# Mutating a nanobody against an ATP synthase epsilon subunit

The target was the ATP synthase F1 subcomplex epsilon subunit from Katanobacteria.

Target sequence: MKSNPITDHLEVTVRSRDKNYFTGRALSISSQNAKGPFDILPMHANFITLLTSNVTIKKETGEEQIVKIEKGVLRVMSGKVDVFVESLA

Starting nanobody, numbered sequentially along the chain: QVQLQESGGGLVQAGGSLRLSCAASGRTSSIYYMGWFRQAPGTEREFVAAIKRSSGSTYYADSVKGRFTISIDKAKNTVYLQMNSLKPEDTAVYYCAATEYGRFHNNPKYWGQGTQVTVSS

The predicted pose of the binder on its target:
């Protein structure tokens, strides 16, 4: 029986090869792929997709931060969200 | 239990405009995303545009960015798709769709009956 992931926040990193755009906790991540928009919440199943829009980070304060990107890859693993920016918008 | 009804489709010349409407009824407070897909004959249904009901954040397929605008009237539980600079390749049946959760990209739960848009050259 696997242990449960963290249930009250996501651990988020948004970076390119050379730069960190965000590292910290979040309540949710919103973005889109070619099939449409999605939100990542705590307890989200594992998921990897290509991003076609900006990444919106809802912080624990409720404040939103937008990382403007044109292309990237998003990976969710056990409450950790890694975004690898390929090109900026 | 959400019902969706599209309207506003029709025939238009290339370069023209149309505005689609989708009225939601039933348990509309449970709607998270509303938006549009389209399907041309012989193709798979494809994403067009969506709006997050709570924030008004909008999302578009690359093929329609800059030409189409989605908006919502929360009081009427109605979304609109303003389609400008229409091209023959925009010809399709347009379907309104809605979700109760943050997964518009993965088989929305609720669908309308569809409205035909035909763009002639």

All structures and changes in binding described here were predicted by computation, and none was checked by experiment.

## CDR2 and CDR3 along the target strand

The first candidate carried the nanobody mutation Y59V, and computed binding went down sharply. Y59, in CDR2, had rested against target Q32 and P37, and with valine there the nanobody could not be placed reliably on the target. A short, branched side chain probably could not span those two residues as the tyrosine ring had.

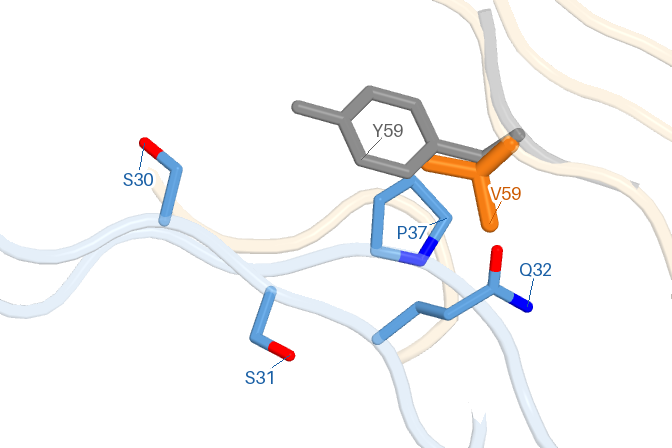
Y59V laid onto the earlier pose near target Q32 and P37, with the old side chain in gray, the new one in orange and target residues in blue. Each close-up shows one of several predicted models, with close polar atoms joined by dashes; some don't hold up in repeat predictions, and the text doesn't count them.

Y59W+G102D was predicted to be strongly deleterious. The mutations altered both the ring over target Q32 and P37 and a CDR3 glycine whose backbone hydrogen-bonded to that of target D39. No dependable binding mode emerged. Tryptophan may have been too bulky, or the new aspartate may have been repelled by D39, but the two effects could not be separated.

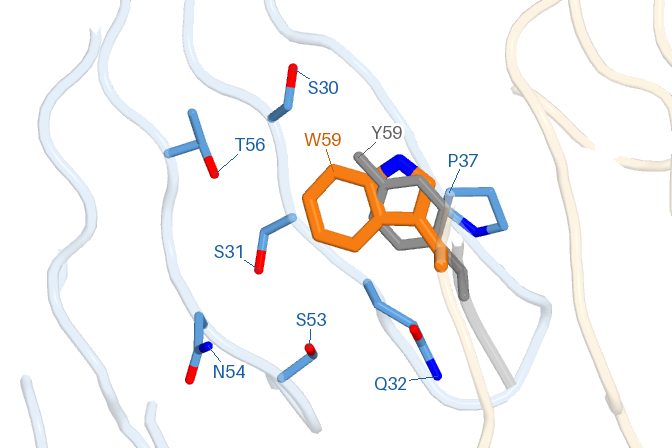
Y59W, with target S30, Q32 and P37 among the surrounding residues.

With F104V+H105R, predicted binding was much weaker. Both original CDR3 residues had made backbone hydrogen bonds to target P37. F104 also leaned on that proline, while H105 touched target N33, K35, G36, F38 and F47. The variant had no trustworthy placement, perhaps because replacing two rings with a small side chain and a long, flexible one spoiled the fit.

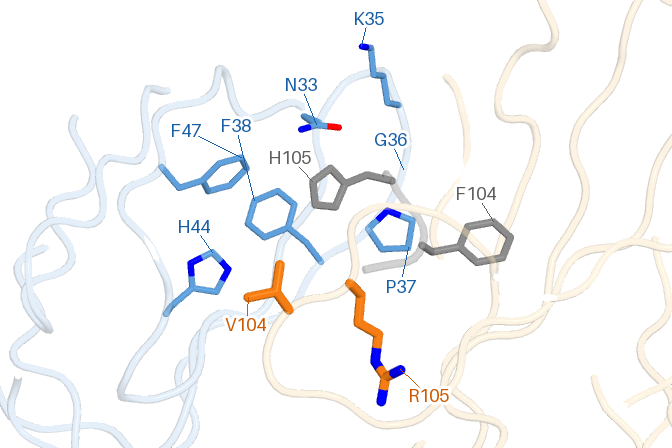
F104V+H105R overlaid on the earlier pose, beside target N33, K35, G36, P37 and F38.

## CDR1 and CDR3 around target F38

Y33F improved predicted binding and became the parent sequence, the base for subsequent mutations. In CDR1, Y33 had contacted target P37 and hydrogen-bonded to D39. Phenylalanine gave up that bond, kept P37 and added target F38. The hydroxyl was apparently worth less than the extra nonpolar contact, possibly because nanobody Y32 and K52 already offered polar partners to D39.

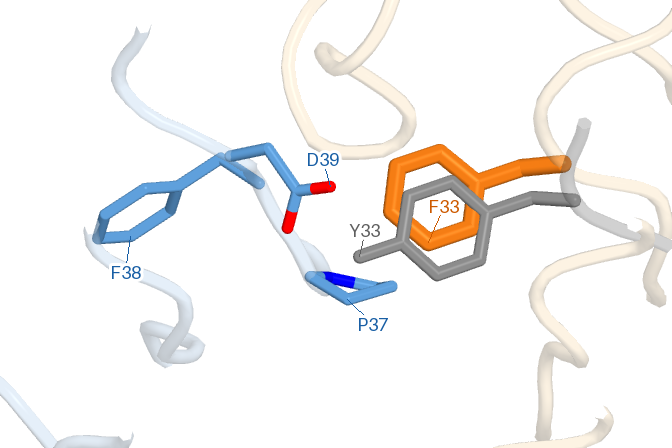
Y33F next to target P37, F38 and D39.

Computed binding went up with G102P+H105E, and both mutations were carried forward. P102 kept the backbone hydrogen bond to target D39 and added contact with D39 and L41. E105 stayed against target N33, K35, G36 and F38, but lost histidine's contact with target F47 and its backbone bond to P37. Meanwhile, nanobody R103 came to lie against target F38 and F47.

Proline may have stiffened the loop in a useful shape, and glutamate may have suited the positive charge of target K35, although no salt bridge was modelled. Neither mutation was tried alone, so the gain belonged to the pair.

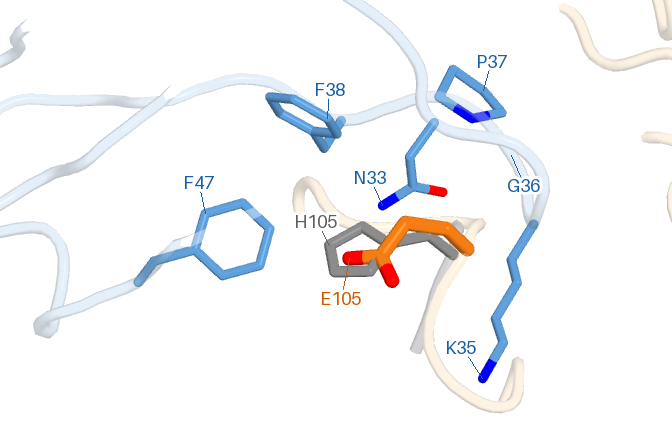
H105E among target N33, K35, G36, P37, F38 and F47.

F33P+E105D was expected to hurt binding severely. In the parent sequence, F33 covered target P37 and F38, and E105 lay along N33, K35, G36 and F38. The candidate gave no reliable complex to compare. Proline removed an aromatic ring and may have distorted CDR1, while aspartate kept the charge at 105 with less reach.

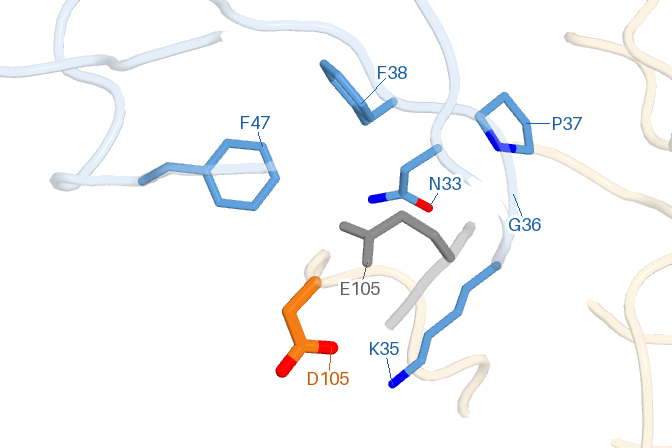
E105D superimposed on the earlier pose, with target N33, K35, G36 and F38.

The pair R53W+R103H was predicted to be beneficial and joined the parent sequence. H103 retained arginine's contacts with target F38 and F47 and gained a hydrogen bond to target H44. Histidine plausibly suited this spot because its ring can lie against aromatic neighbors while offering a polar nitrogen. Position 53 in CDR2 had no persistent target contact before or after, though an indirect contribution from tryptophan could not be excluded.

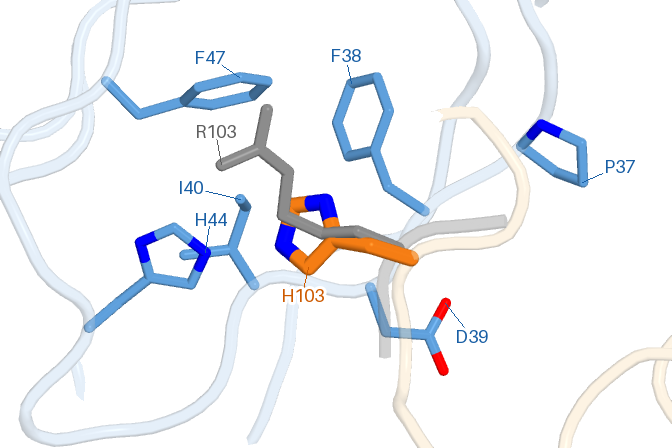
R103H with target F38, H44 and F47.

Predicted binding was greatly reduced by F33L+F104W. Both phenylalanines had pressed against target P37, with F33 also reaching F38, and the model could not settle on a placement without them. Aromatic faces often pair well with proline rings. Leucine offered no such face and tryptophan needed more room, so either could have upset the packing.

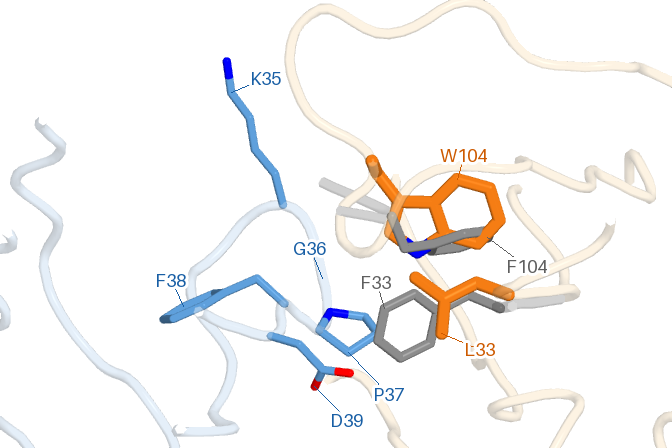
F33L+F104W around target G36, P37 and F38.

For F33I+E105D, computed binding dropped steeply. With no credible pose, the fate of the old contacts from F33 to target P37 and F38, and from E105 to the stretch around K35, was unknown. Aspartate at 105 had now appeared in two large predicted losses, but each also removed the ring at 33, so it could not be blamed alone.

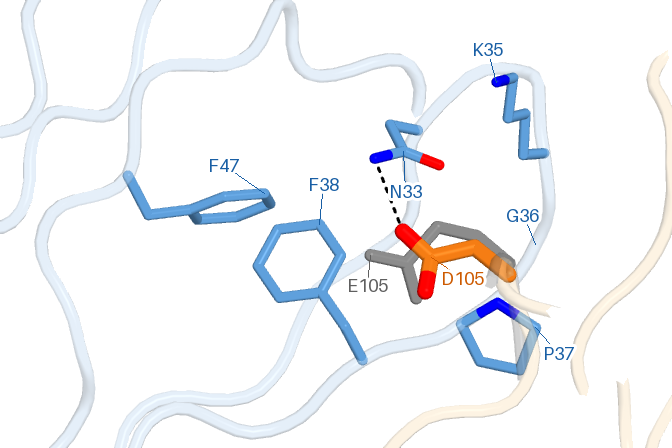
E105D near target N33, K35, G36 and F38.

## Loop positions outside the contact surface

G56D was predicted to be roughly neutral, and the parent sequence kept its glycine. Neither residue at this CDR2 position made lasting contact with the target, so the added charge probably had little to attract or repel.

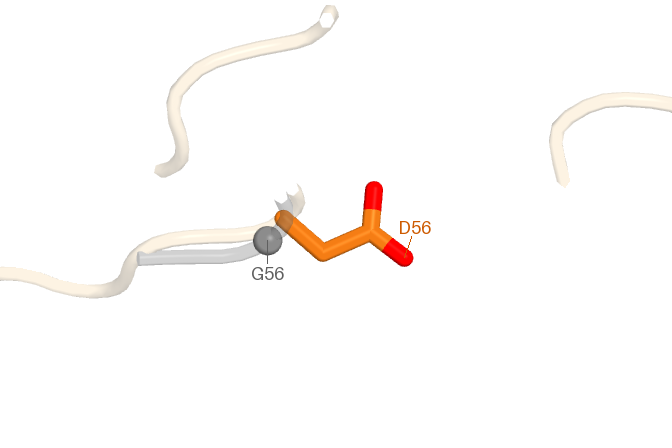
G56D, with no target residue near enough to be drawn.

N107S made predicted binding weaker. Neither asparagine nor serine steadily touched the target, yet contacts changed elsewhere in CDR3. H103 lost its hydrogen bond to target H44 and its contact with target F47, and F104 lost its backbone bond to P37, while E105 gained a hydrogen bond to target N33. This suggested that N107 helped hold the loop in shape from outside the interface.

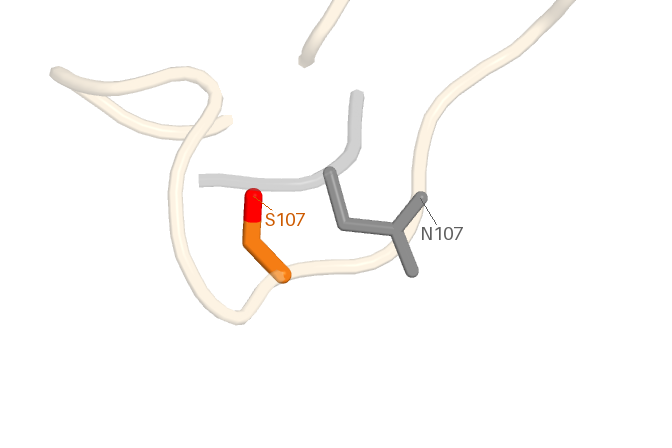
N107S, with the old nanobody laid onto the new pose and no target residue close enough to show.

## The rings facing target P37 and F38

The candidate F33I+F104I was predicted to be highly deleterious. I33 still met target P37 but no longer F38. I104 lost both its packing and its backbone bond with P37, and only grazed target D39 and H44.

The nanobody also shifted on the target. H103 made new hydrogen bonds to target P37 and D39 but left F38, while D39 lost its salt bridge with nanobody K52 and its backbone bond with P102. Branched aliphatic side chains seemed unable to hold the alignment that the two flat rings had supported, and the new hydrogen bonds did not appear to compensate.

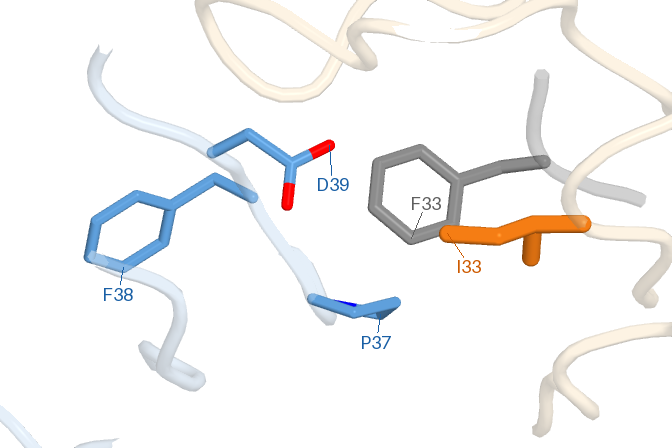
F33I facing target P37, F38 and D39.

Computed binding went down with H103F+E105L. F103 touched target F38, H44 and F47, but could not form histidine's hydrogen bond to H44. L105 kept target K35 and G36 while losing N33 and F38. Both mutations traded a polar group for a nonpolar one, suggesting that this patch rewarded more than hydrophobic surface, though their separate shares were unknown.

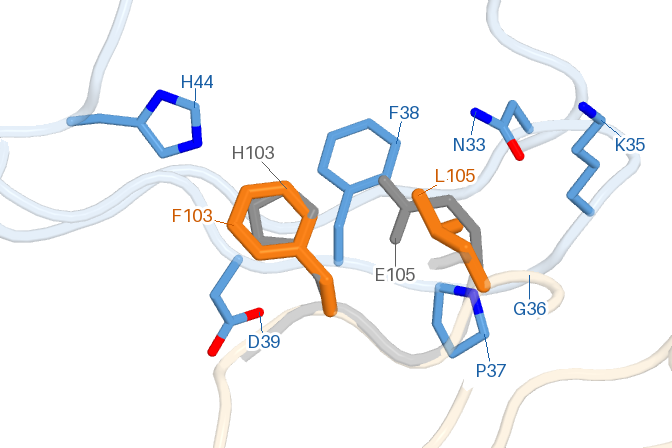
H103F+E105L alongside target N33, K35, G36, F38 and H44.

## The partners of target Q32 and D39

Y59A left predicted binding far weaker. Alanine removed the ring that had lain across target Q32 and P37, and no convincing complex was found. Like Y59V, this was a single mutation, which pointed directly to a need for the tyrosine's larger side chain.

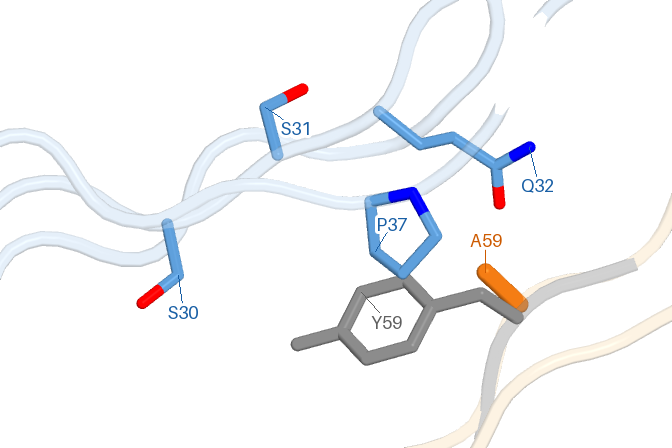
Y59A placed on the earlier pose, by target S30, S31, Q32 and P37.

K52Y was expected to hurt binding greatly. This CDR2 lysine had formed a hydrogen bond with target S30 and a salt bridge with D39, and the variant's position on the target was uncertain. Tyrosine can donate a hydrogen bond but has no positive charge, and its rigid ring may have fitted poorly where the slender lysine had been.

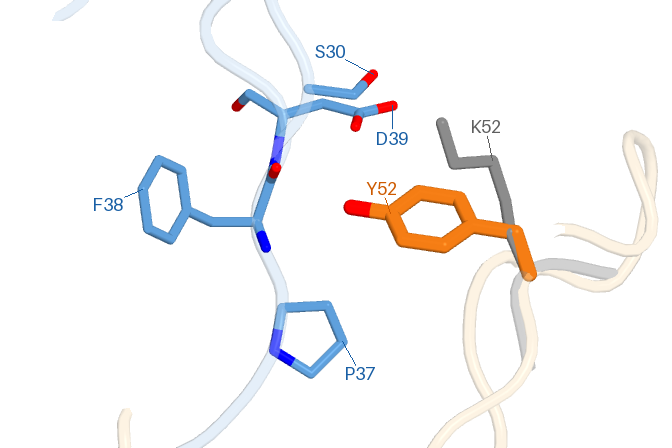
K52Y set onto the earlier pose near target S30, P37, F38 and D39.

With Y32P+E105R, predicted binding was sharply reduced. Y32 in CDR1 had both touched and hydrogen-bonded to target D39, and E105 had sat against N33, K35, G36 and F38. No reliable pose remained. Proline lacked tyrosine's ring and hydroxyl, and arginine brought a positive charge toward target K35, so either or both could have been responsible.

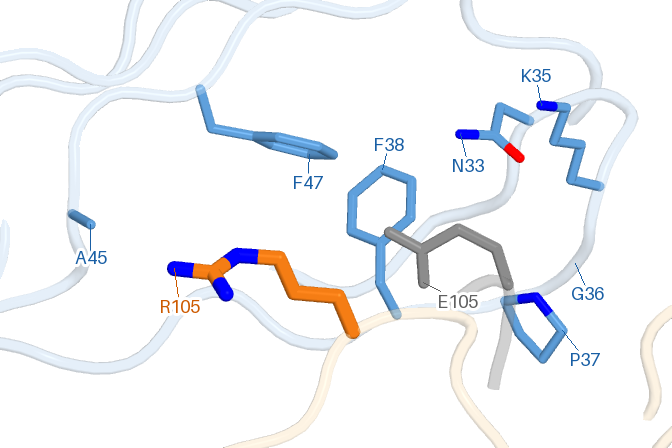
E105R laid over the earlier pose, with target N33, K35, G36 and F38.

## What this target wants from a binder

The best design carried Y33F+R53W+G102P+R103H+H105E, and its predicted binding was far stronger than that of the starting nanobody.

Final sequence: QVQLQESGGGLVQAGGSLRLSCAASGRTSSIYFMGWFRQAPGTEREFVAAIKWSSGSTYYADSVKGRFTISIDKAKNTVYLQMNSLKPEDTAVYYCAATEYPHFENNPKYWGQGTQVTVSS

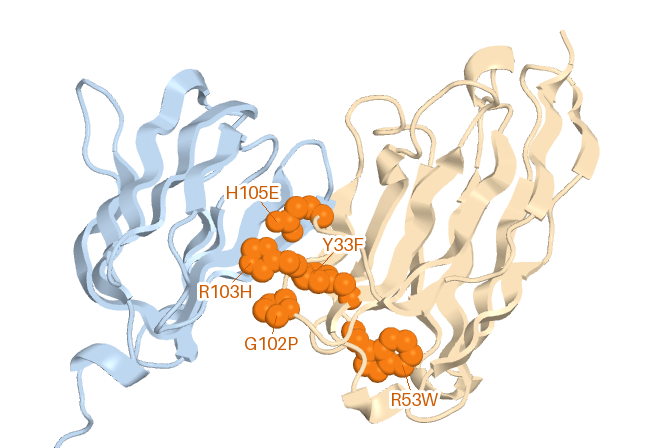
The whole final complex, with the target in pale blue, the nanobody in pale orange and side chains that differ from the start as orange spheres.

The predictions favored a cluster of aromatic rings around target P37, supplied by nanobody F33, Y59 and F104. Nanobody F47 and A50 also touched that proline, and framework residues Y60 and K65 hydrogen-bonded to target Q32 and T52 respectively, though these four were never varied. At target D39, the favored design kept a positive K52, a hydrogen-bonding Y32 and a backbone bond from position 102.

In CDR3, the preferred combination was proline at 102 against target L41, histidine at 103 to meet target F38 and F47 while bonding to H44, and glutamate at 105 beside target K35. Each arrived with a second mutation, so their individual value was less certain than that of F33.

The predictions argued against shrinking Y59, replacing the charged K52 with tyrosine, or exchanging the rings at 33 and 104 for aliphatic side chains. Arginine, aspartate and leucine at 105 appeared only in disfavored pairs. Keeping N107 was also favored, even though it made no steady contact with the target.